Interviewer: The target is a bacterial DUF192 domain-containing protein. Its sequence is: MKLINKTSGKVLVENLEVADSFFTRMKGLLGRNNLPEGEGLHIIPCNDIHTFFMKFEFDAIFIDKKNIIRGLVENMQPGKVKFCFPAHSVIELCKGSISKTDTRLGDEVQFIIKS

The starting design is a 74-residue minibinder: GEEIDLEDAERITVEDVKEEEEDGETYVTLTLKVKARGRWFYLTLQFLKSRQKAVLRALRRLKGDEESFDKYLQ

Predicted starting complex, target first:
């Protein structure tokens, strides 16, 4: 699955994994040593991020049920908790992705199934 | 944006701690009542039971209410 910033037309994530079960949502990126460029994780439903025991920094995007970006976190640090009440899901992606794609609050994202 | 860093919260209280078992692992569901930006929110965090003390200590260092946290850190 690919994630596009529909507003800008730029690719946010080339290979997006989905965490939509109890275990995968709870686990998130935990246990990984990095997140390779072009990779990302969509956690749904979810409106918070915690980085207890994380080993690396990453970018995160909070989106609502209409796929509108309601919160942005650049360079999320270990040992932090952030939440976004209006969000329905979270996209975790490579550090720097928000800046590289000029992604802004209010942008719409689009999920594309790869064929 | 509308994201809130828990570090900026005015107060954090442990509202509930529940345990669940699945696939031979014990998981904790932690419900926090968080005051931020003049409003109260409920926030639910989930983690392995083995990590409970570390998580609770980290949260208490932010703006955790001593009484509500201490009963789970004994």
């Amino acid at each position: 699955m690919k994630l596009i910033n529909k507003t800008s037309g730029k690719v946010l994530v080339e290979n997006l994994e989905v965490a939509d079960s109890f275990f995968t949502r709870m686990k998130g990126l935990l246990g990984r040593n990095n997140l390779p460029e072009g990779e990302g994780l969509h956690i749904i439903p979810c409106n918070d991020i915690h980085t207890f025991f994380m080993k690396f920094e990453f970018d995160a995007i909070f989106i609502d049920k209409k796929n509108i970006i309601r919160g942005l976190v650049e360079n999320m640090q270990p040992g932090k908790v952030k939440f976004c009440f209006p969000a329905h899901s979270v996209i975790e992606l490579c550090k720097g992705s928000i800046s590289k794609t000029d992604t802004r609050l209010g942008d719409e994202v689009q999920f594309i199934i790869k064929s | 944006g509308e994201e809130i860093d828990l570090e900026d919260a005015e107060r954090i209280t442990v509202e509930d701690v529940k345990e669940e078992e699945e696939d031979g692992e014990t998981y904790v569901t932690l419900t926090l009542k968080v005051k931020a930006r003049g409003r109260w929110f409920y926030l639910t965090l989930q983690f392995l039971k083995s990590r409970q003390k570390a998580v609770l200590r980290a949260l208490r260092r932010l703006k955790g209410d001593e009484e509500s946290f201490d009963k789970y850190l004994q």

What is the site like?

Designer: It is rich in aromatic side chains. The target presents Phe22, Phe23 and Met26 on a helix, Phe52 and Phe53 on a loop, and Phe83 on a strand beside Lys80 and Lys82. All structures and binding effects here are computed predictions, not laboratory measurements.

Interviewer: The first design is D23E/Y27T. Binder loop residue Asp23 touches target Phe23, and binder strand residue Tyr27 meets target Phe22, Phe23 and Met26. How well does it bind?

Designer: Probably about as well as before. Glu23 only grazes target Phe23, and Thr27 keeps just Phe22 and Met26, suggesting that their contact with Phe23 is dispensable. The starting design remains the current lead.

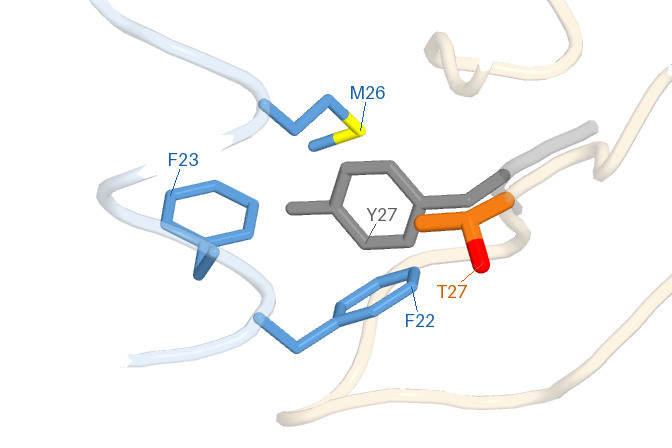
Y27T is shown with the old side chain in gray, the new one in orange, and target Phe22, Phe23 and Met26 in blue. Only one of the repeated predictions is pictured each time, with dashes for its possible hydrogen bonds; the discussion ignores those that don't recur across predictions.

Interviewer: Val55, in the binder's helix, rests against target Phe52 and Phe53. Would V55I compromise the hold?

Designer: Unlikely; the hold is predicted to tighten. Isoleucine meets the same rings, and its extra carbon plausibly fills the space beside them better. This design becomes the current lead.

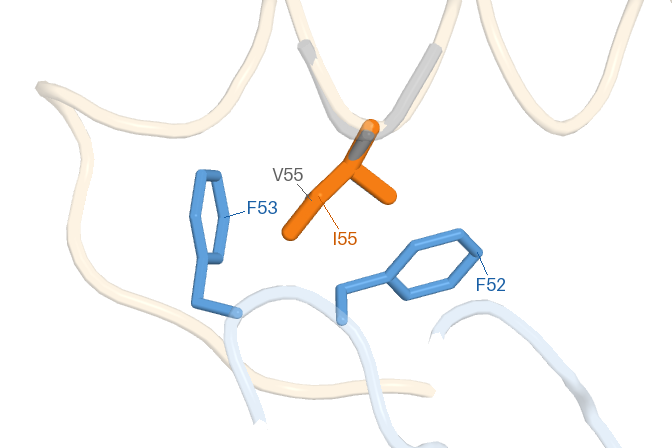
V55I is shown with target Phe52 and Phe53.

Interviewer: Leu43, on the binder's third strand, lies against target Asp48 and Phe83. Is L43Q expected to increase affinity?

Designer: No, a decrease is expected. Glutamine keeps the Phe83 contact and hydrogen-bonds to target Asn47 and Asp48, while contacts shift elsewhere. Those bonds may not repay the cost of taking a polar amide out of water.

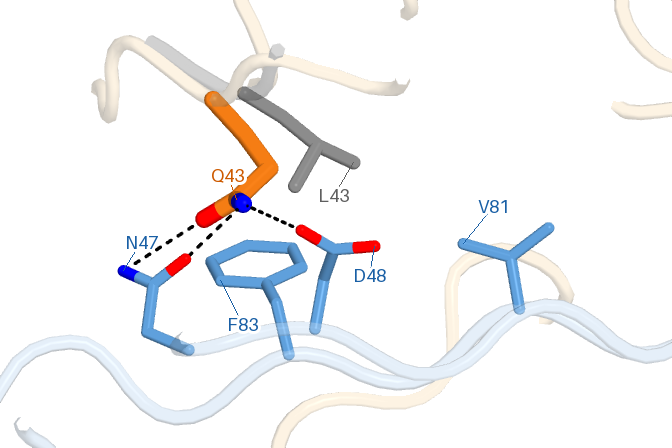
L43Q is shown with target Asn47, Asp48, Val81 and Phe83.

Interviewer: E7D/Y27F changes binder Glu7, which forms a salt bridge with target Lys80, and Tyr27, against the target helix. Is it a stronger binder than the current lead?

Designer: No, it is predicted to be equivalent, so neither replacement is kept. Asp7 preserves the bridge and Phe27 the helix contacts, which suggests that the longer acid and the tyrosine hydroxyl add little.

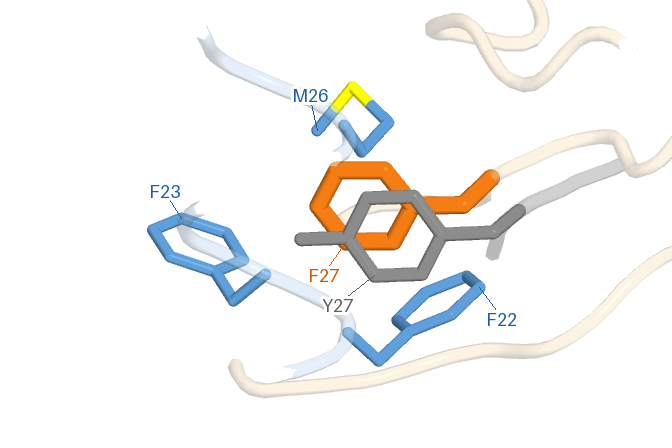
Y27F is shown with target Phe22, Phe23 and Met26.

Interviewer: D5E/L43K alters binder Asp5, salt-bridged to target Lys82, and Leu43, beside target Asp48 and Phe83. True or false: it costs some binding.

Designer: True, and the predicted loss is large. The binder cannot be placed reliably, so there are no new contacts to read. A charge against Phe83 is a plausible cause, but the replacements are not separated.

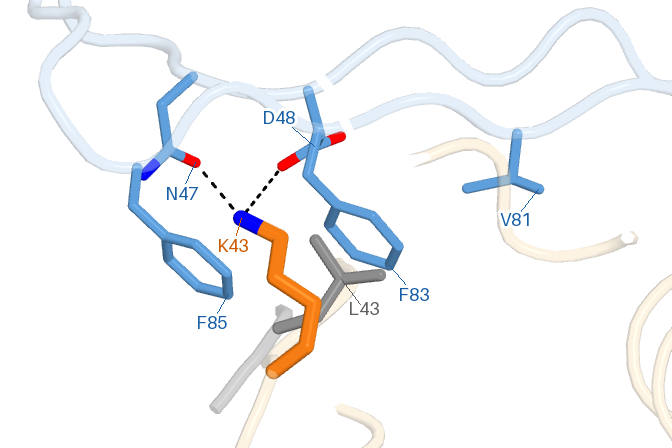
L43K is shown with target Asn47, Asp48, Val81, Phe83 and Phe85.

Interviewer: Leu59, in the binder's helix, leans on target Phe52. What is the effect of L59T?

Designer: Negative, by prediction. Threonine hardly reaches the ring. Being shorter and more polar, it probably leaves uncovered some hydrophobic surface that leucine shields.

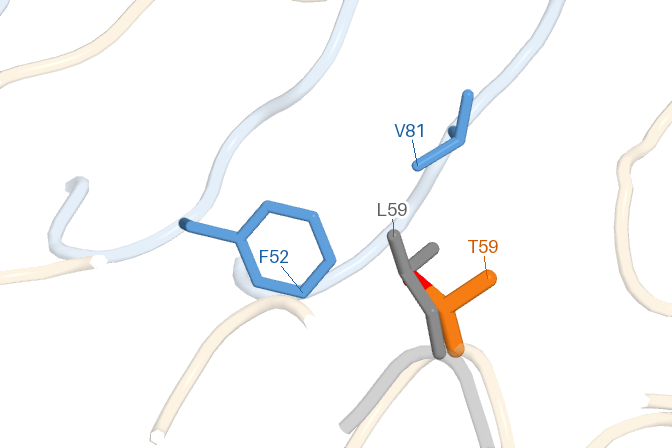
L59T is shown with target Phe52 and Val81.

Interviewer: Binder Asp5 and Glu7 pair with target Lys82 and Lys80, respectively. After D5S/E7H, how well does it bind?

Designer: Probably far less well, and no dependable bound arrangement emerges. Removing both negative charges opposite the lysines may unfasten the binder's N-terminal loop, though the share of each replacement is unknown.

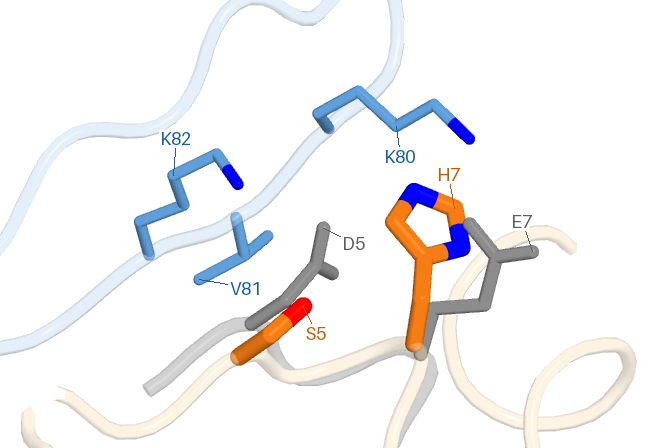
D5S/E7H is laid onto the earlier design's pose, with target Lys80, Val81 and Lys82.

Interviewer: Leu48, on the binder's third strand, only brushes target Met26. Would L48E compromise the hold?

Designer: Unlikely; the modelled hold stays about the same. Glutamate is just as peripheral, so its charge can presumably remain in water. The current lead is unchanged.

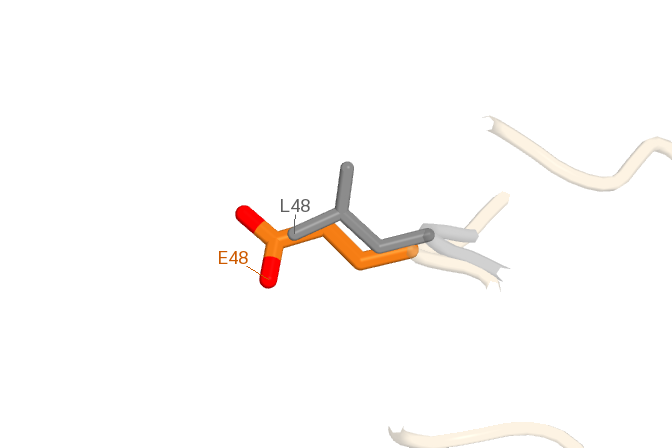
L48E is shown with no target residue close enough to be drawn.

Interviewer: Binder Glu3 touches target Phe62 and Gly71 and hydrogen-bonds to the backbone of Leu72, while binder Glu7 pairs with target Lys80. Is E3V/E7D expected to increase affinity?

Designer: Yes, an increase is expected, and both replacements enter the current lead. Val3 gives up the hydrogen bond but adds target Val73 and Lys82 to its contacts, and Asp7 keeps the salt bridge. A compact hydrophobic side chain may suit that patch, although E3V is not seen alone here and the gain belongs to the pair.

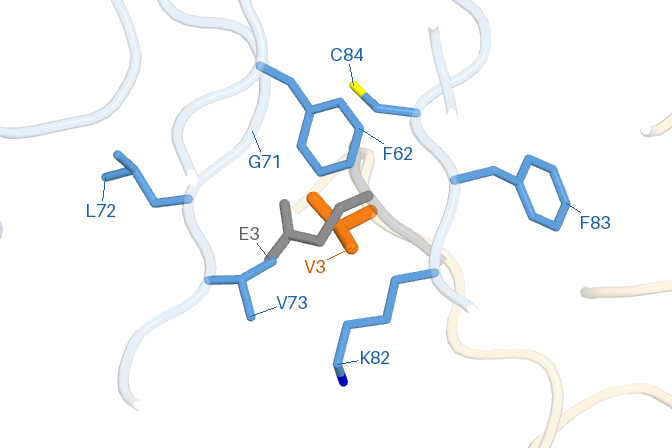
E3V is shown with target residues including Phe62, Gly71, Leu72, Val73 and Lys82.

Interviewer: Binder Glu2 forms a salt bridge with target Arg70 and touches Pro86. Is the E2N design stronger than the current lead?

Designer: No, it is computed to be equivalent, and Glu2 stays. Asparagine retains the Pro86 contact and hydrogen-bonds to the backbone of target Arg70, perhaps offsetting the lost charge pair.

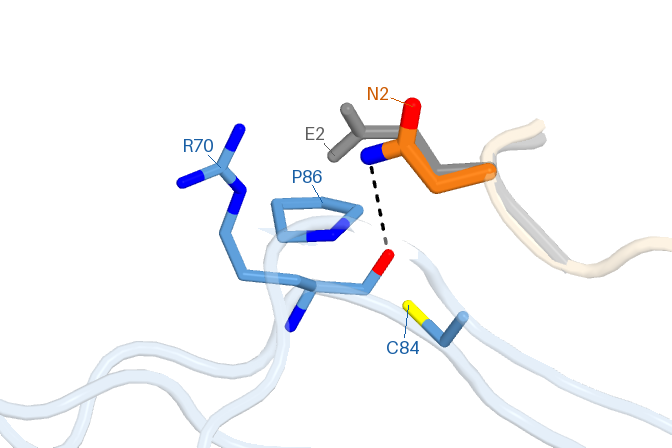
E2N is shown with target Arg70, Cys84 and Pro86.

Interviewer: E2Q/V3I changes that same Glu2 along with binder Val3, which sits among target Phe62, Gly71, Val73 and Lys82. True or false: it costs some binding.

Designer: True, a loss is predicted. Gln2 has no salt bridge and only skims the target, while Ile3 keeps valine's partners and adds target Cys84. Either looser contact at position 2 or crowding at position 3 could be responsible.

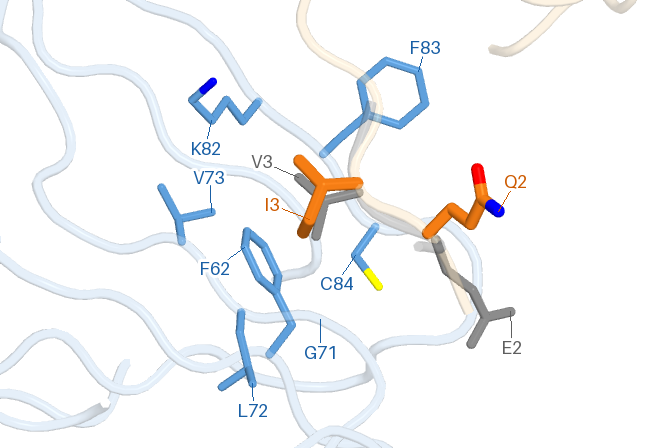
E2Q/V3I is shown with target residues including Phe62, Gly71, Val73, Lys82 and Cys84.

Interviewer: Arg51, in the binder's helix, lies against target Phe53. What is the effect of R51H?

Designer: Positive, in the prediction, so it joins the current lead. Histidine also meets Phe53, and binder Ala54 regains a contact with that ring. A compact imidazole may settle there more readily than a long, flexible arginine.

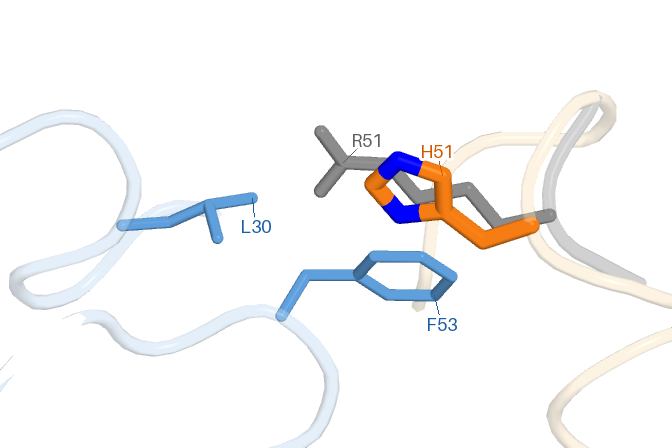
R51H is shown with target Leu30 and Phe53.

Interviewer: In this current lead, binder Glu2 still engages target Arg70 and Pro86. How well does it bind after E2N?

Designer: Probably about as well as before, so it is not kept. A hydrogen bond to the Arg70 backbone again takes over from the salt bridge, suggesting that charge is optional here.

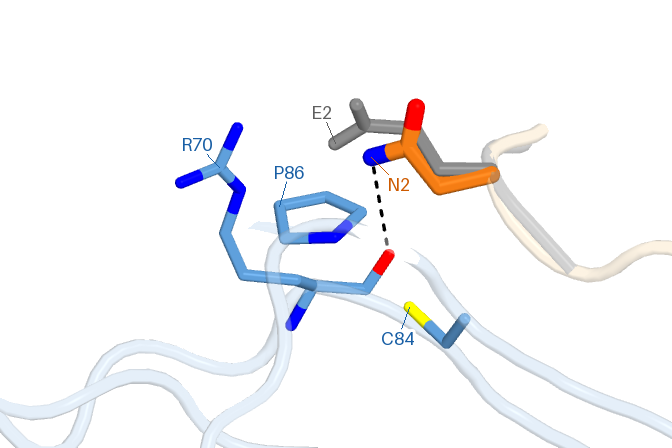
E2N is shown with target Arg70, Cys84 and Pro86.

Interviewer: Binder Tyr27 covers target Phe22, Phe23 and Met26. Would Y27M loosen the hold?

Designer: Unlikely; the predicted hold is much the same, and tyrosine stays. Methionine reaches the same residues, so this surface does not appear to require an aromatic partner.

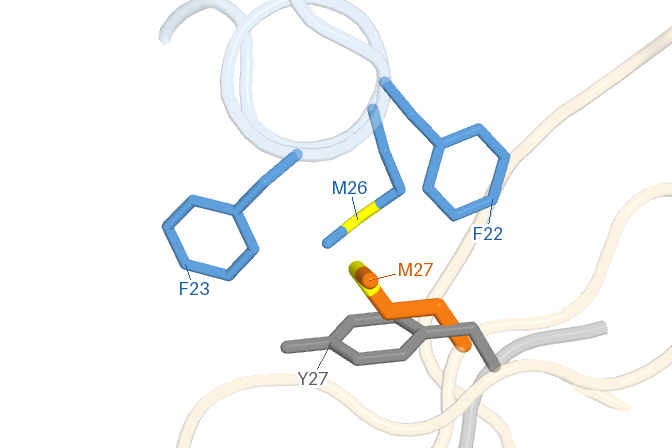
Y27M is shown with target Phe22, Phe23 and Met26.

Interviewer: Binder Leu59 contacts target Phe52. Is L59I expected to increase affinity?

Designer: No change is expected, and leucine stays. Isoleucine maintains the contact that threonine nearly loses. Both branch at the beta carbon, so size and hydrophobicity probably matter more here than branching.

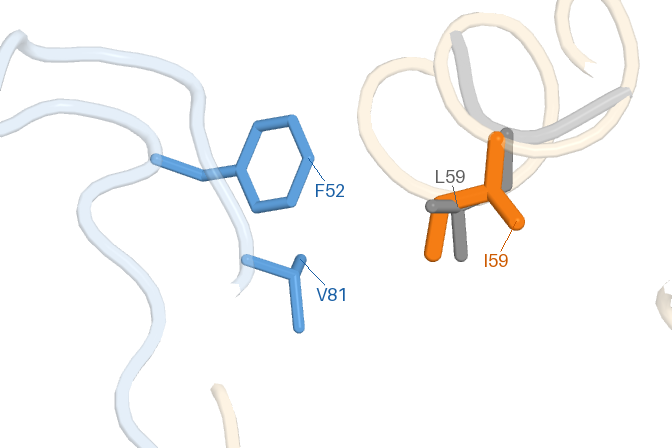
L59I is shown with target Phe52 and Val81.

Interviewer: Binder Asp23 now has no consistent contact with the target. Is the D23R design a stronger binder?

Designer: No, it is predicted to be equivalent and is not carried forward. Arginine reaches target Phe23 as binder Glu22 loses touch with it, so one contact may simply stand in for another.

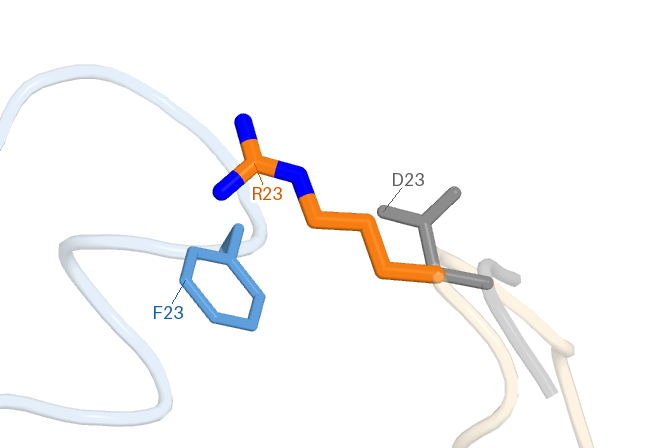
D23R is shown with target Phe23.

Interviewer: L43H replaces the binder leucine that meets target Asp48 and Phe83. True or false: it costs some binding.

Designer: True, with a large predicted loss. Histidine keeps both partners and hydrogen-bonds to Asp48, so the local contacts do not explain it. Elsewhere, binder Leu45 loses target His50 and binder Ile55 loses target Phe53, hinting that the rigid, polar ring disturbs the wider fit.

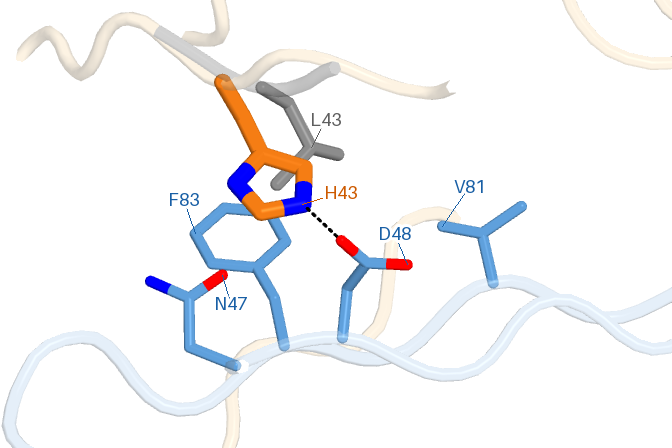
L43H is shown with target Asn47, Asp48, Val81 and Phe83.

Interviewer: Phe41, on the binder's third strand, meets target Phe83 and Phe85. What does F41Y do to binding?

Designer: Neutral, as computed, so phenylalanine stays. Tyrosine touches the same rings, and its hydroxyl seems neither to help nor to interfere.

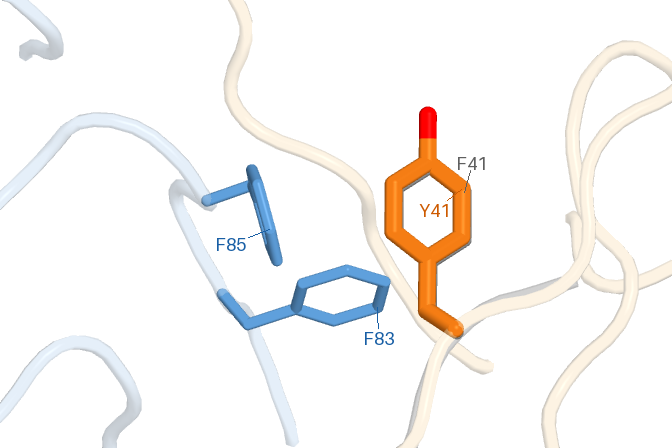
F41Y is shown with target Phe83 and Phe85.

Interviewer: D5L/L43R changes binder Asp5, the partner of target Lys82, and Leu43, against target Asp48 and Phe83. How well does it bind?

Designer: Probably far less well, with no trustworthy placement on the target. Leucine cannot form the salt bridge, and arginine brings bulk and charge to a spot that seems to favor a nonpolar side chain. Either or both could explain the loss.

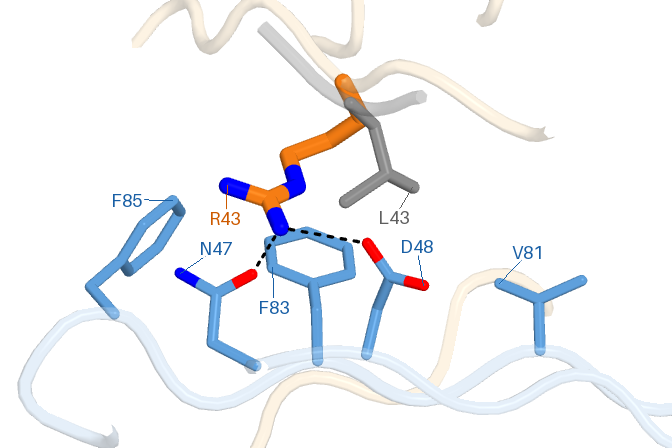
L43R is shown with target Asn47, Asp48, Val81, Phe83 and Phe85.

Interviewer: Which design is best overall?

Designer: The one carrying E3V/E7D/R51H/V55I. It is predicted to bind far better than the start, with a confidently modelled interface. Its sequence is: GEVIDLDDAERITVEDVKEEEEDGETYVTLTLKVKARGRWFYLTLQFLKSHQKAILRALRRLKGDEESFDKYLQ

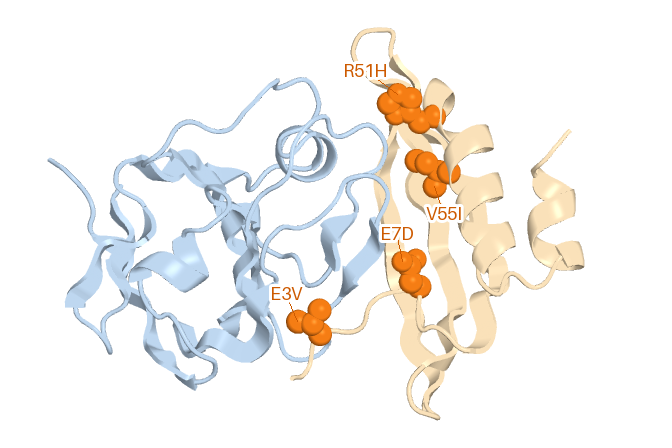
The final complex is shown with the target in pale blue, the binder in pale orange, and the side chains that differ from the start as orange spheres.

Interviewer: What does this target want from a binder?

Designer: The predictions favor an N-terminal loop lying along the target strand, with binder Ile4 and Leu6 making backbone hydrogen bonds to target Phe83 and Val81. They favor acids at binder positions 5 and 7, facing target Lys82 and Lys80, and probably a small hydrophobic residue at 3. Position 2 accepts glutamate or asparagine.

Against target Phe52 and Phe53, they favor histidine at binder position 51, isoleucine at 55, and leucine or isoleucine at 59. Around target Phe83, they favor leucine at binder position 43, with phenylalanine or tyrosine at 41. Binder positions 23, 27 and 48 look tolerant.

They argue against removing both acids at 5 and 7, shrinking 59 to threonine, or combining Gln2 with Ile3. Above all, they disfavor polar or charged side chains at binder position 43, even those that gain a hydrogen bond to target Asp48.